Side-chain changes in a minibinder against a bacterial Hsp20 protein

Our target is a bacterial Hsp20/alpha crystallin family protein.

Here is its sequence: MKLNALMHVARDTDDIDDDLDFVFNHYYKARRWSIMPAEKGWKPLTDVYETDDEVVIVMDIAGITTQDIKLILIKNILTIHGIRRERHGQRKRHFHKMEIDFGPFERIIELPAPVDPERNNARYVQGFLEIHLPKREEALSGSIEISIS

And here is the starting minibinder: SEIERVADFVERVFRNGYQFAFRAIADVQYVARKYPPSVTPAQEARIYDLLRQILRAILAGGDPELLRRLGEELARVLREVARNQ

Structure prediction before any mutation:
Amino acid sequence: MKLNALMHVARDTDDIDDDLDFVFNHYYKARRWSIMPAEKGWKPLTDVYETDDEVVIVMDIAGITTQDIKLILIKNILTIHGIRRERHGQRKRHFHKMEIDFGPFERIIELPAPVDPERNNARYVQGFLEIHLPKREEALSGSIEISIS
Amino acid sequence: SEIERVADFVERVFRNGYQFAFRAIADVQYVARKYPPSVTPAQEARIYDLLRQILRAILAGGDPELLRRLGEELARVLREVARNQ
């Protein structure tokens, strides 16, 4: 799975009204208003860690189709939105345990370092979503020369 | 009412963290746009002022007490709008 290029939209300006419009358009422009906003979803288990070179997010979302996953980065906030669809059963089920969560989810992750949204990698393997976000090269070097032409 | 349900959702979302915070922000924008005769210009201005503060707070690190207070105030304004329907 590849990340969508949505993150390139918010990298130049700190205009809060543009960010609000981005949030609204994400949820309502595509006419997917049938999402039940008052219903509490579920919270996939998630790890966030960093190395010297990147920030890594790992999320346990087994049973989700990658087309149902959206990643939104506004500044240093990564929002992961998705839905785990319950399969349509034709037979009555008599549950003795019912612990698997289904339905929509949203995870908000504050990144611990500035990242380059253009060089991200995402993989979905065996139910785990793994997102690699390289840190910005000039942010931590301490010696950046600016060329004047 | 739909507005009251969004108010309850907003208060719940920001009281216990910010799962679905972006959803709550979008839902508030939706009801503010859907009910213009019931939402006065002063109420709309206050709603968007609170939305800006909430989004700024999220982008600044998501201080839990600030988000809780802003969510409570936003829910209060939404409930006032709902009573004017």

All the structures and binding effects that follow come from computation, not measurement.

We begin with F20V, which, when introduced into this binder, is predicted to improve binding. Phe20 sits in a binder loop, against the target's Gly41, Phe105 and Glu106. Valine keeps only Glu106, but its neighbours find new partners: Tyr18 reaches the target's Lys40, while Gln19 meets Arg107 and hydrogen-bonds to the backbone of Ile108. The binder's Phe22 lets go of target Val23. Perhaps the smaller side chain lets the loop settle differently. This becomes the current lead.

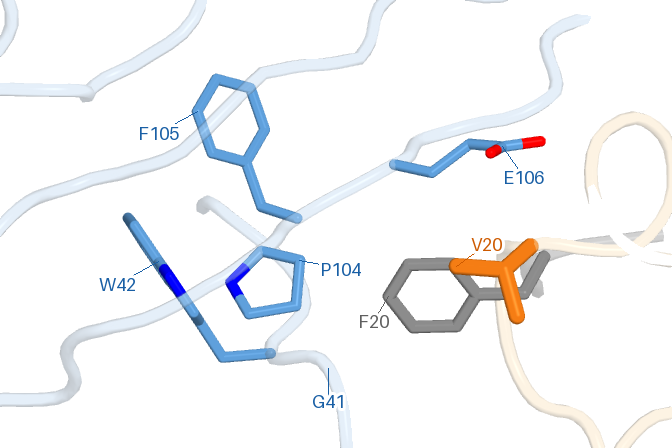
F20V, with the old side chain in gray, the new one in orange, and target Gly41, Phe105 and Glu106 among the residues in blue. Each close-up shows one of several predicted models, with close polar atoms joined by dashes; the text goes by what most predictions agree on, which may be fewer bonds.

In round two, the modelled interface after R33K is plausibly as stable as before. Arg33, in the binder's second helix, forms a salt bridge with the target's Asp21 and rests on Phe24. Lysine keeps the packing and drops the bridge, which suggests the bridge is dispensable here. The current lead keeps its arginine.

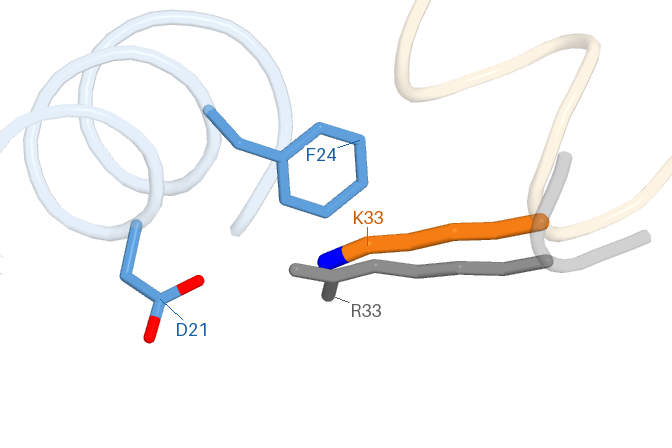
R33K beside target Asp21 and Phe24.

Round three pairs R5E with D27N, and the prediction is that they are likely beneficial for binding. Position 5, in the binder's first helix, has no steady contact either way. In the second helix, Asp27 hydrogen-bonds to the target's Tyr28 and leans on Ile35, whereas asparagine bonds to the Ile35 backbone. An amide can donate a hydrogen bond where a carboxylate cannot, which may help, though we cannot credit either change alone. The loop also trades its contacts gained in round one for Tyr18 lying against target Ile108. We carry both changes forward.

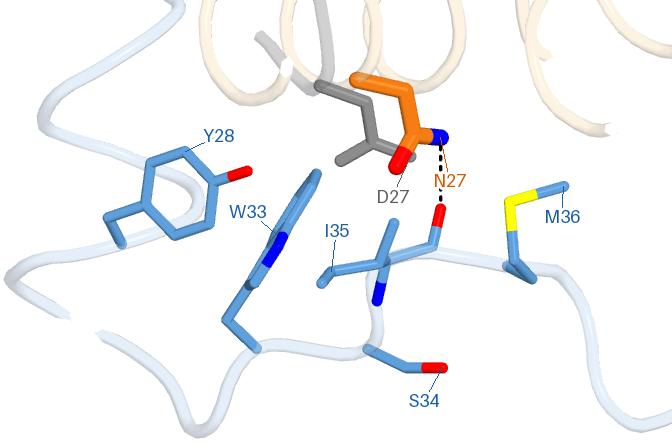
D27N with target Tyr28 and the stretch from Trp33 to Met36.

Round four tries Q19S with N27I, and in terms of predicted binding this is a large step backward. In the current lead, Gln19 hydrogen-bonds to the backbone of the target's Trp42 and lies along Lys43, while Asn27 bonds to the backbone of Ile35. Serine may be too short, and isoleucine's side chain cannot hydrogen-bond. But the variant cannot be placed reliably on the target, so these remain guesses. We keep neither.

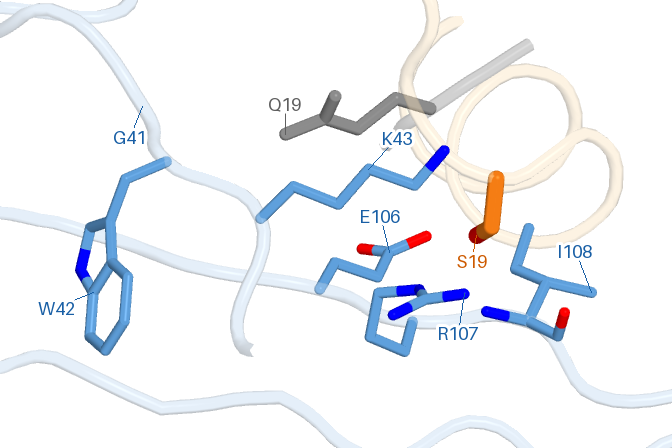
Q19S laid onto the earlier design's pose, near target Gly41, Trp42 and Lys43.

Next comes R23Q, which has essentially no effect on predicted binding. Both side chains, in the binder's second helix, lie against the target's Tyr27, and the glutamine version adds a backbone hydrogen bond to Glu106. The positive charge seems unnecessary, yet the added bond brings no clear gain. The current lead stands.

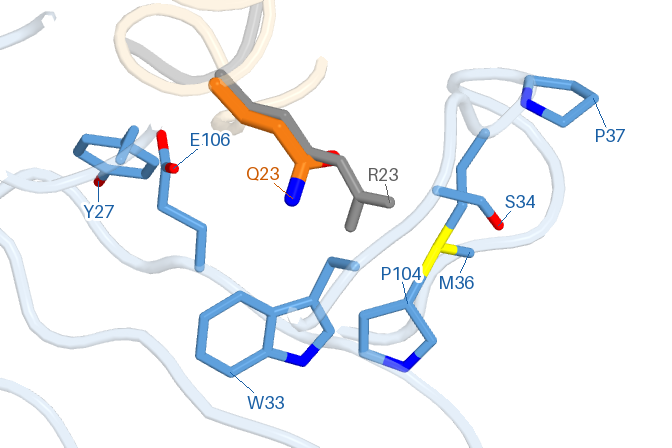
R23Q among target residues including Tyr27, Trp33 and Glu106.

Round six returns to R33K, and the computed interface is again plausibly as stable as before. Lysine stays on the target's Phe24 and loses the bridge to Asp21. Nearby, the binder's Asn27 and Tyr30 release target Ile35, and Tyr30 finds Trp33. We leave this change behind.

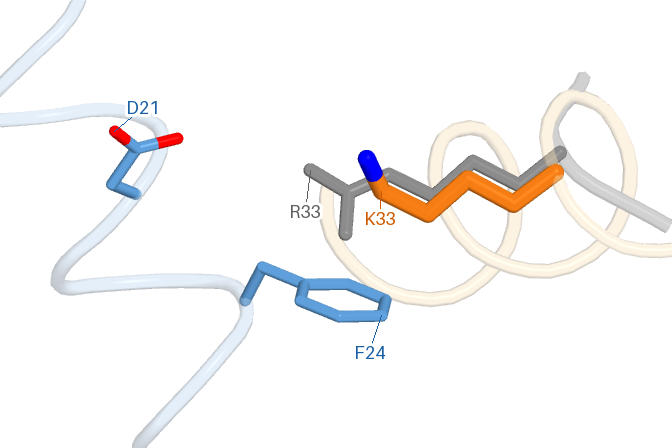
R33K with target Asp21 and Phe24.

Round seven combines V20F and R23Q, which are expected to be strongly beneficial for binding relative to the current lead. Where Val20 touches only the target's Glu106, the restored phenylalanine spreads across Gly41, Pro104, Phe105 and Glu106. Gln23 stays on target Tyr27, and both changed residues gain backbone hydrogen bonds to Glu106. Elsewhere, binder Gln29 gains packing against Leu20, and binder Tyr30 leaves Ile35.

Remember that R23Q alone is predicted to be neutral, and that valine beats phenylalanine in the starting design. So the value of Phe20 appears to depend on its surroundings, perhaps because Gln23 lets the loop seat more snugly against the target strand, although the round three changes could contribute too. This is our new current lead.

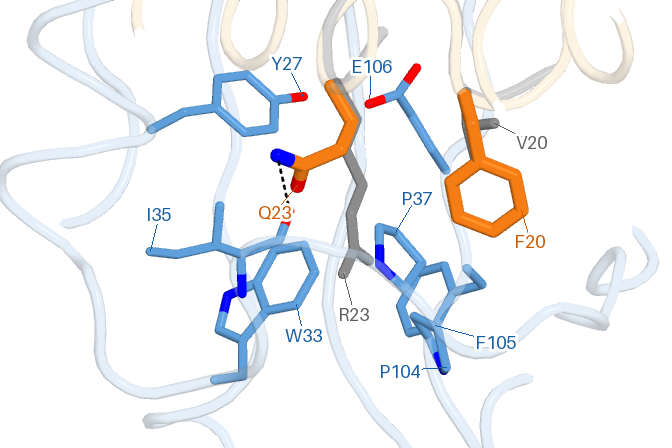
V20F and R23Q with target residues including Tyr27, Pro104, Phe105 and Glu106.

Round eight brings R56V and G61R, a large step backward in predicted binding. Arg56, in the binder's third helix, lies against the target's Ile16, and Gly61, in the following loop, only grazes Glu110. No trustworthy arrangement emerges for the variant. Valine is a poor helix former, and the loop may need glycine's flexibility, but we cannot separate those possibilities. Both changes are dropped.

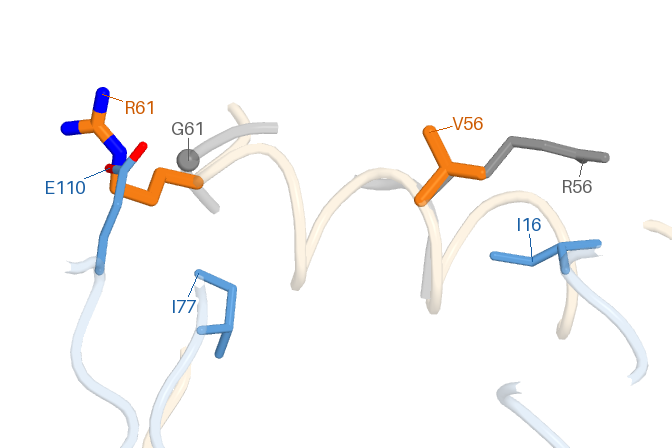
R56V and G61R laid onto the earlier design's pose, with target Ile16, Ile77 and Glu110.

In round nine, introducing F9I and L51T is predicted to impair binding severely. Phe9, in the binder's first helix, rests on the target's Pro37, while isoleucine merely brushes that loop. Leu51, in the third helix, meets target Leu20, while threonine holds no lasting contact. The binder shifts, losing the hydrogen bonds from its Gln19 to Trp42 and its Phe20 to Glu106. Lost hydrophobic support is a reasonable explanation, though either change could be responsible. We keep neither.

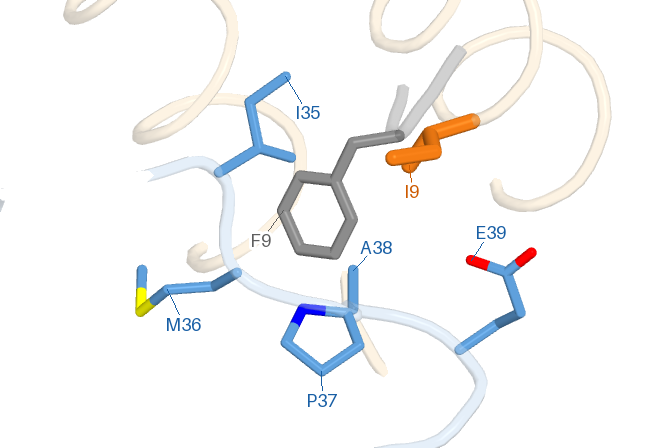
F9I beside the target stretch from Ile35 to Glu39.

Round ten makes F9Q and F22I, and the modelled interface is plausibly as stable as before. Gln9 swaps packing on the target's Pro37 for a hydrogen bond to the Met36 backbone. In the binder's second helix, Ile22 gives up target Ile72, Ile74 and Ile77, gains Val23, and retains Tyr27, Thr79, Ile108 and the backbone bond to Glu106. This largely hydrophobic patch seems to accept more than one shape. The current lead is unchanged.

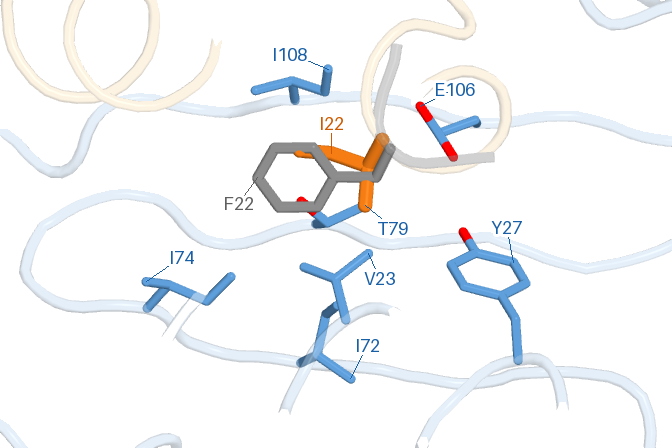
F22I among target residues including Val23, Tyr27, Ile72 and Ile108.

In round eleven, E5A with L55F is likely neutral for predicted binding. Ala5 just skims the target's Pro37. In the binder's third helix, Phe55 keeps leucine's contacts with target Ile16, Asp19 and Leu20 and adds Ile74. However, binder Leu59 loses Ile74 and Ile77, and binder Ile25 loses Val23, so the larger ring may simply redistribute the packing. Neither change goes forward.

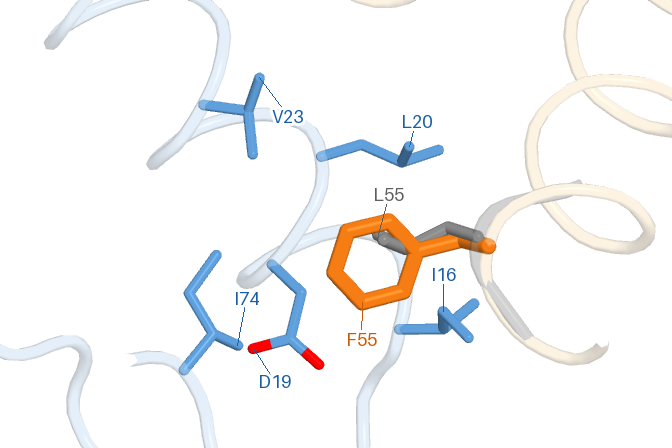
L55F with target Ile16, Asp19, Leu20, Val23 and Ile74.

Round twelve, A21K with Q29K, is neither a gain nor a loss in computed binding. Both sit in the binder's second helix. Lys21 preserves the backbone bond to the target's Glu106 and reaches Ile108. Gln29 hydrogen-bonds to the backbone of target Leu20, whereas lysine stays on Phe24 and forms a salt bridge with Asp21. Meanwhile the binder's Arg33 loses its own bridge to Asp21, and Tyr18 and Ile25 lose their packing, so gains and losses may cancel. We stay with the current lead.

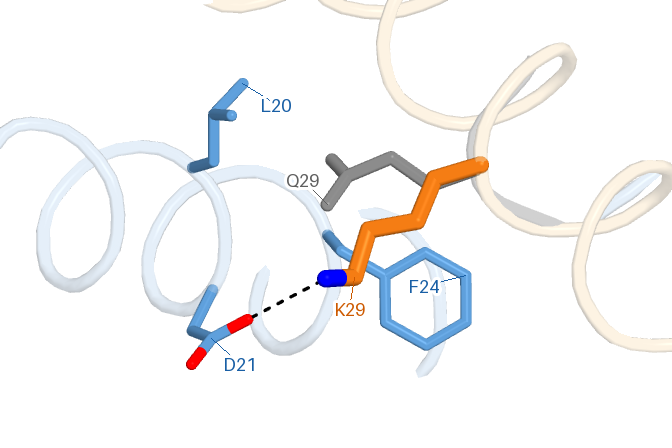
Q29K beside target Leu20, Asp21 and Phe24.

Round thirteen introduces F9L and I58H, which are predicted to impair binding. Leu9 contacts the target's Met36 in place of Pro37. Position 58, in the binder's third helix, has only glancing contact with target Ile77 and Ile108 before and after. The contacts do not really explain the loss, although histidine might disturb the binder's own packing. We discard the pair.

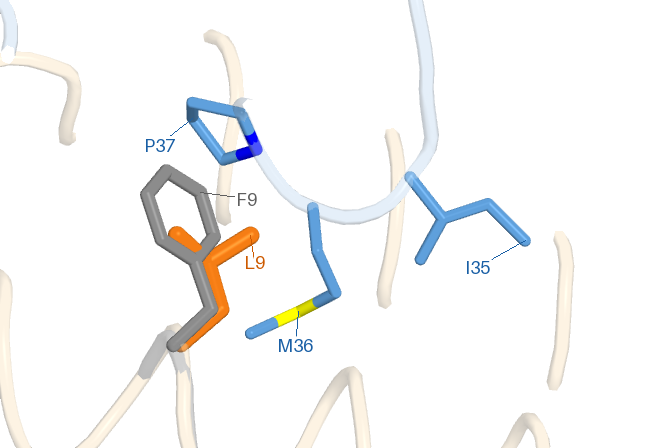
F9L near target Ile35, Met36 and Pro37.

In round fourteen, the modelled interface after Q29M is plausibly far less stable. Methionine still lies against the target's Leu20 and Phe24, but the hydrogen bond to the Leu20 backbone is gone. More distant contacts go too: binder Gln19 with Trp42, Phe22 with Ile72, and Leu59 with Ile74. Lysine also lacks that bond, yet is tolerated alongside A21K, where it reaches Asp21. We can infer that position 29 needs some polar anchor to this target helix. Gln29 stays.

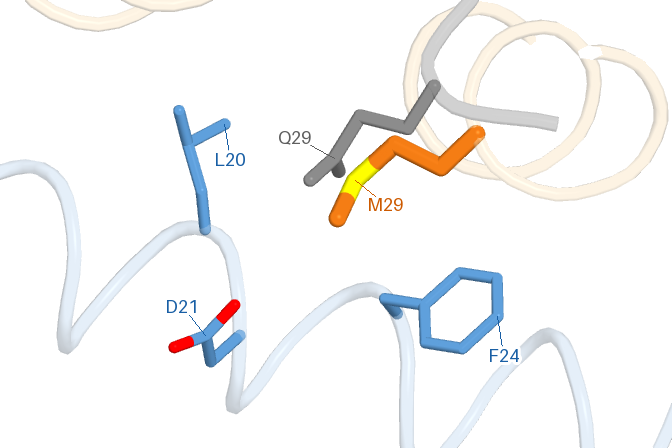
Q29M beside target Leu20, Asp21 and Phe24.

Round fifteen joins Y18N to R33K, and the pair is expected to be neutral for binding. The binder's loop residue Tyr18 rests on target Ile108, which asparagine hardly reaches. Lys33 once more keeps Phe24 without bridging to Asp21. Neither lost interaction looks essential, and the current lead stands.

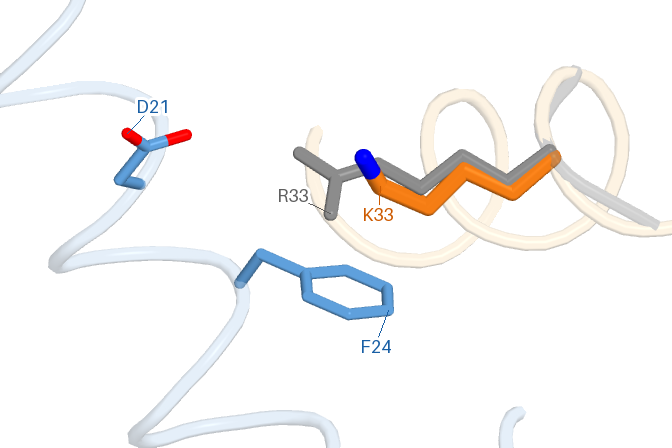
R33K next to target Asp21 and Phe24.

Round sixteen tries F22L with R52K, and predicted binding neither gains nor loses. Leu22 surrenders the target's Ile74, Ile77 and Ile108, picks up Val23, and keeps Tyr27, Ile72, Thr79 and the backbone bond to Glu106. In the binder's third helix, Lys52 preserves arginine's contact with target Ile16 and its salt bridge to Asp17. Each change conserves the general character of its side chain, which probably explains the tie. Neither is adopted.

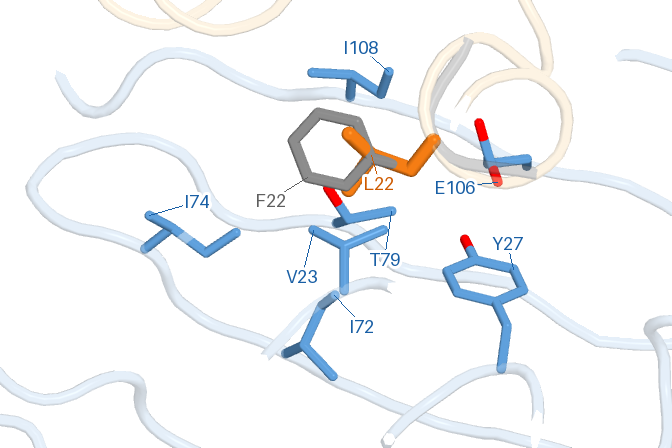
F22L among target residues including Val23, Tyr27, Ile72, Ile74 and Ile108.

The best design overall is therefore the one from round seven. It carries R5E, R23Q and D27N, has Phe20 back in place, and is predicted to bind far better than the start, with a confidently modelled interface.

Here is its sequence: SEIEEVADFVERVFRNGYQFAFQAIANVQYVARKYPPSVTPAQEARIYDLLRQILRAILAGGDPELLRRLGEELARVLREVARNQ

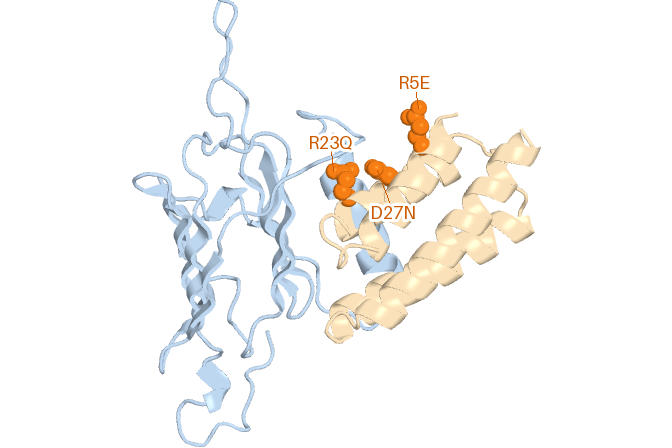
The whole final complex, with the target in pale blue, the binder in pale orange, and side chains that differ from the start as orange spheres.

So what does this target want from a binder? The predictions favor backbone hydrogen bonds from binder residues 20 to 23 to the target's Glu106, with phenylalanine at 20 when glutamine is at 23. They favor a hydrophobic side chain at 22, not necessarily aromatic, and a polar one at 29 that can engage the target's Leu20 backbone or Asp21. Along the third helix, the favored designs keep hydrophobic residues at 51, 55 and 59, and a positive charge at 52 facing target Asp17. The binder's Tyr18 ring and Arg33 salt bridge appear optional.

The clearest thing to avoid is methionine at 29. The other warnings come from paired changes, so hold them more loosely: the predictions favor keeping hydrogen-bonding amides at binder positions 19 and 27, keeping polar side chains out of 51 and 58, and leaving Arg56 and Gly61 in place.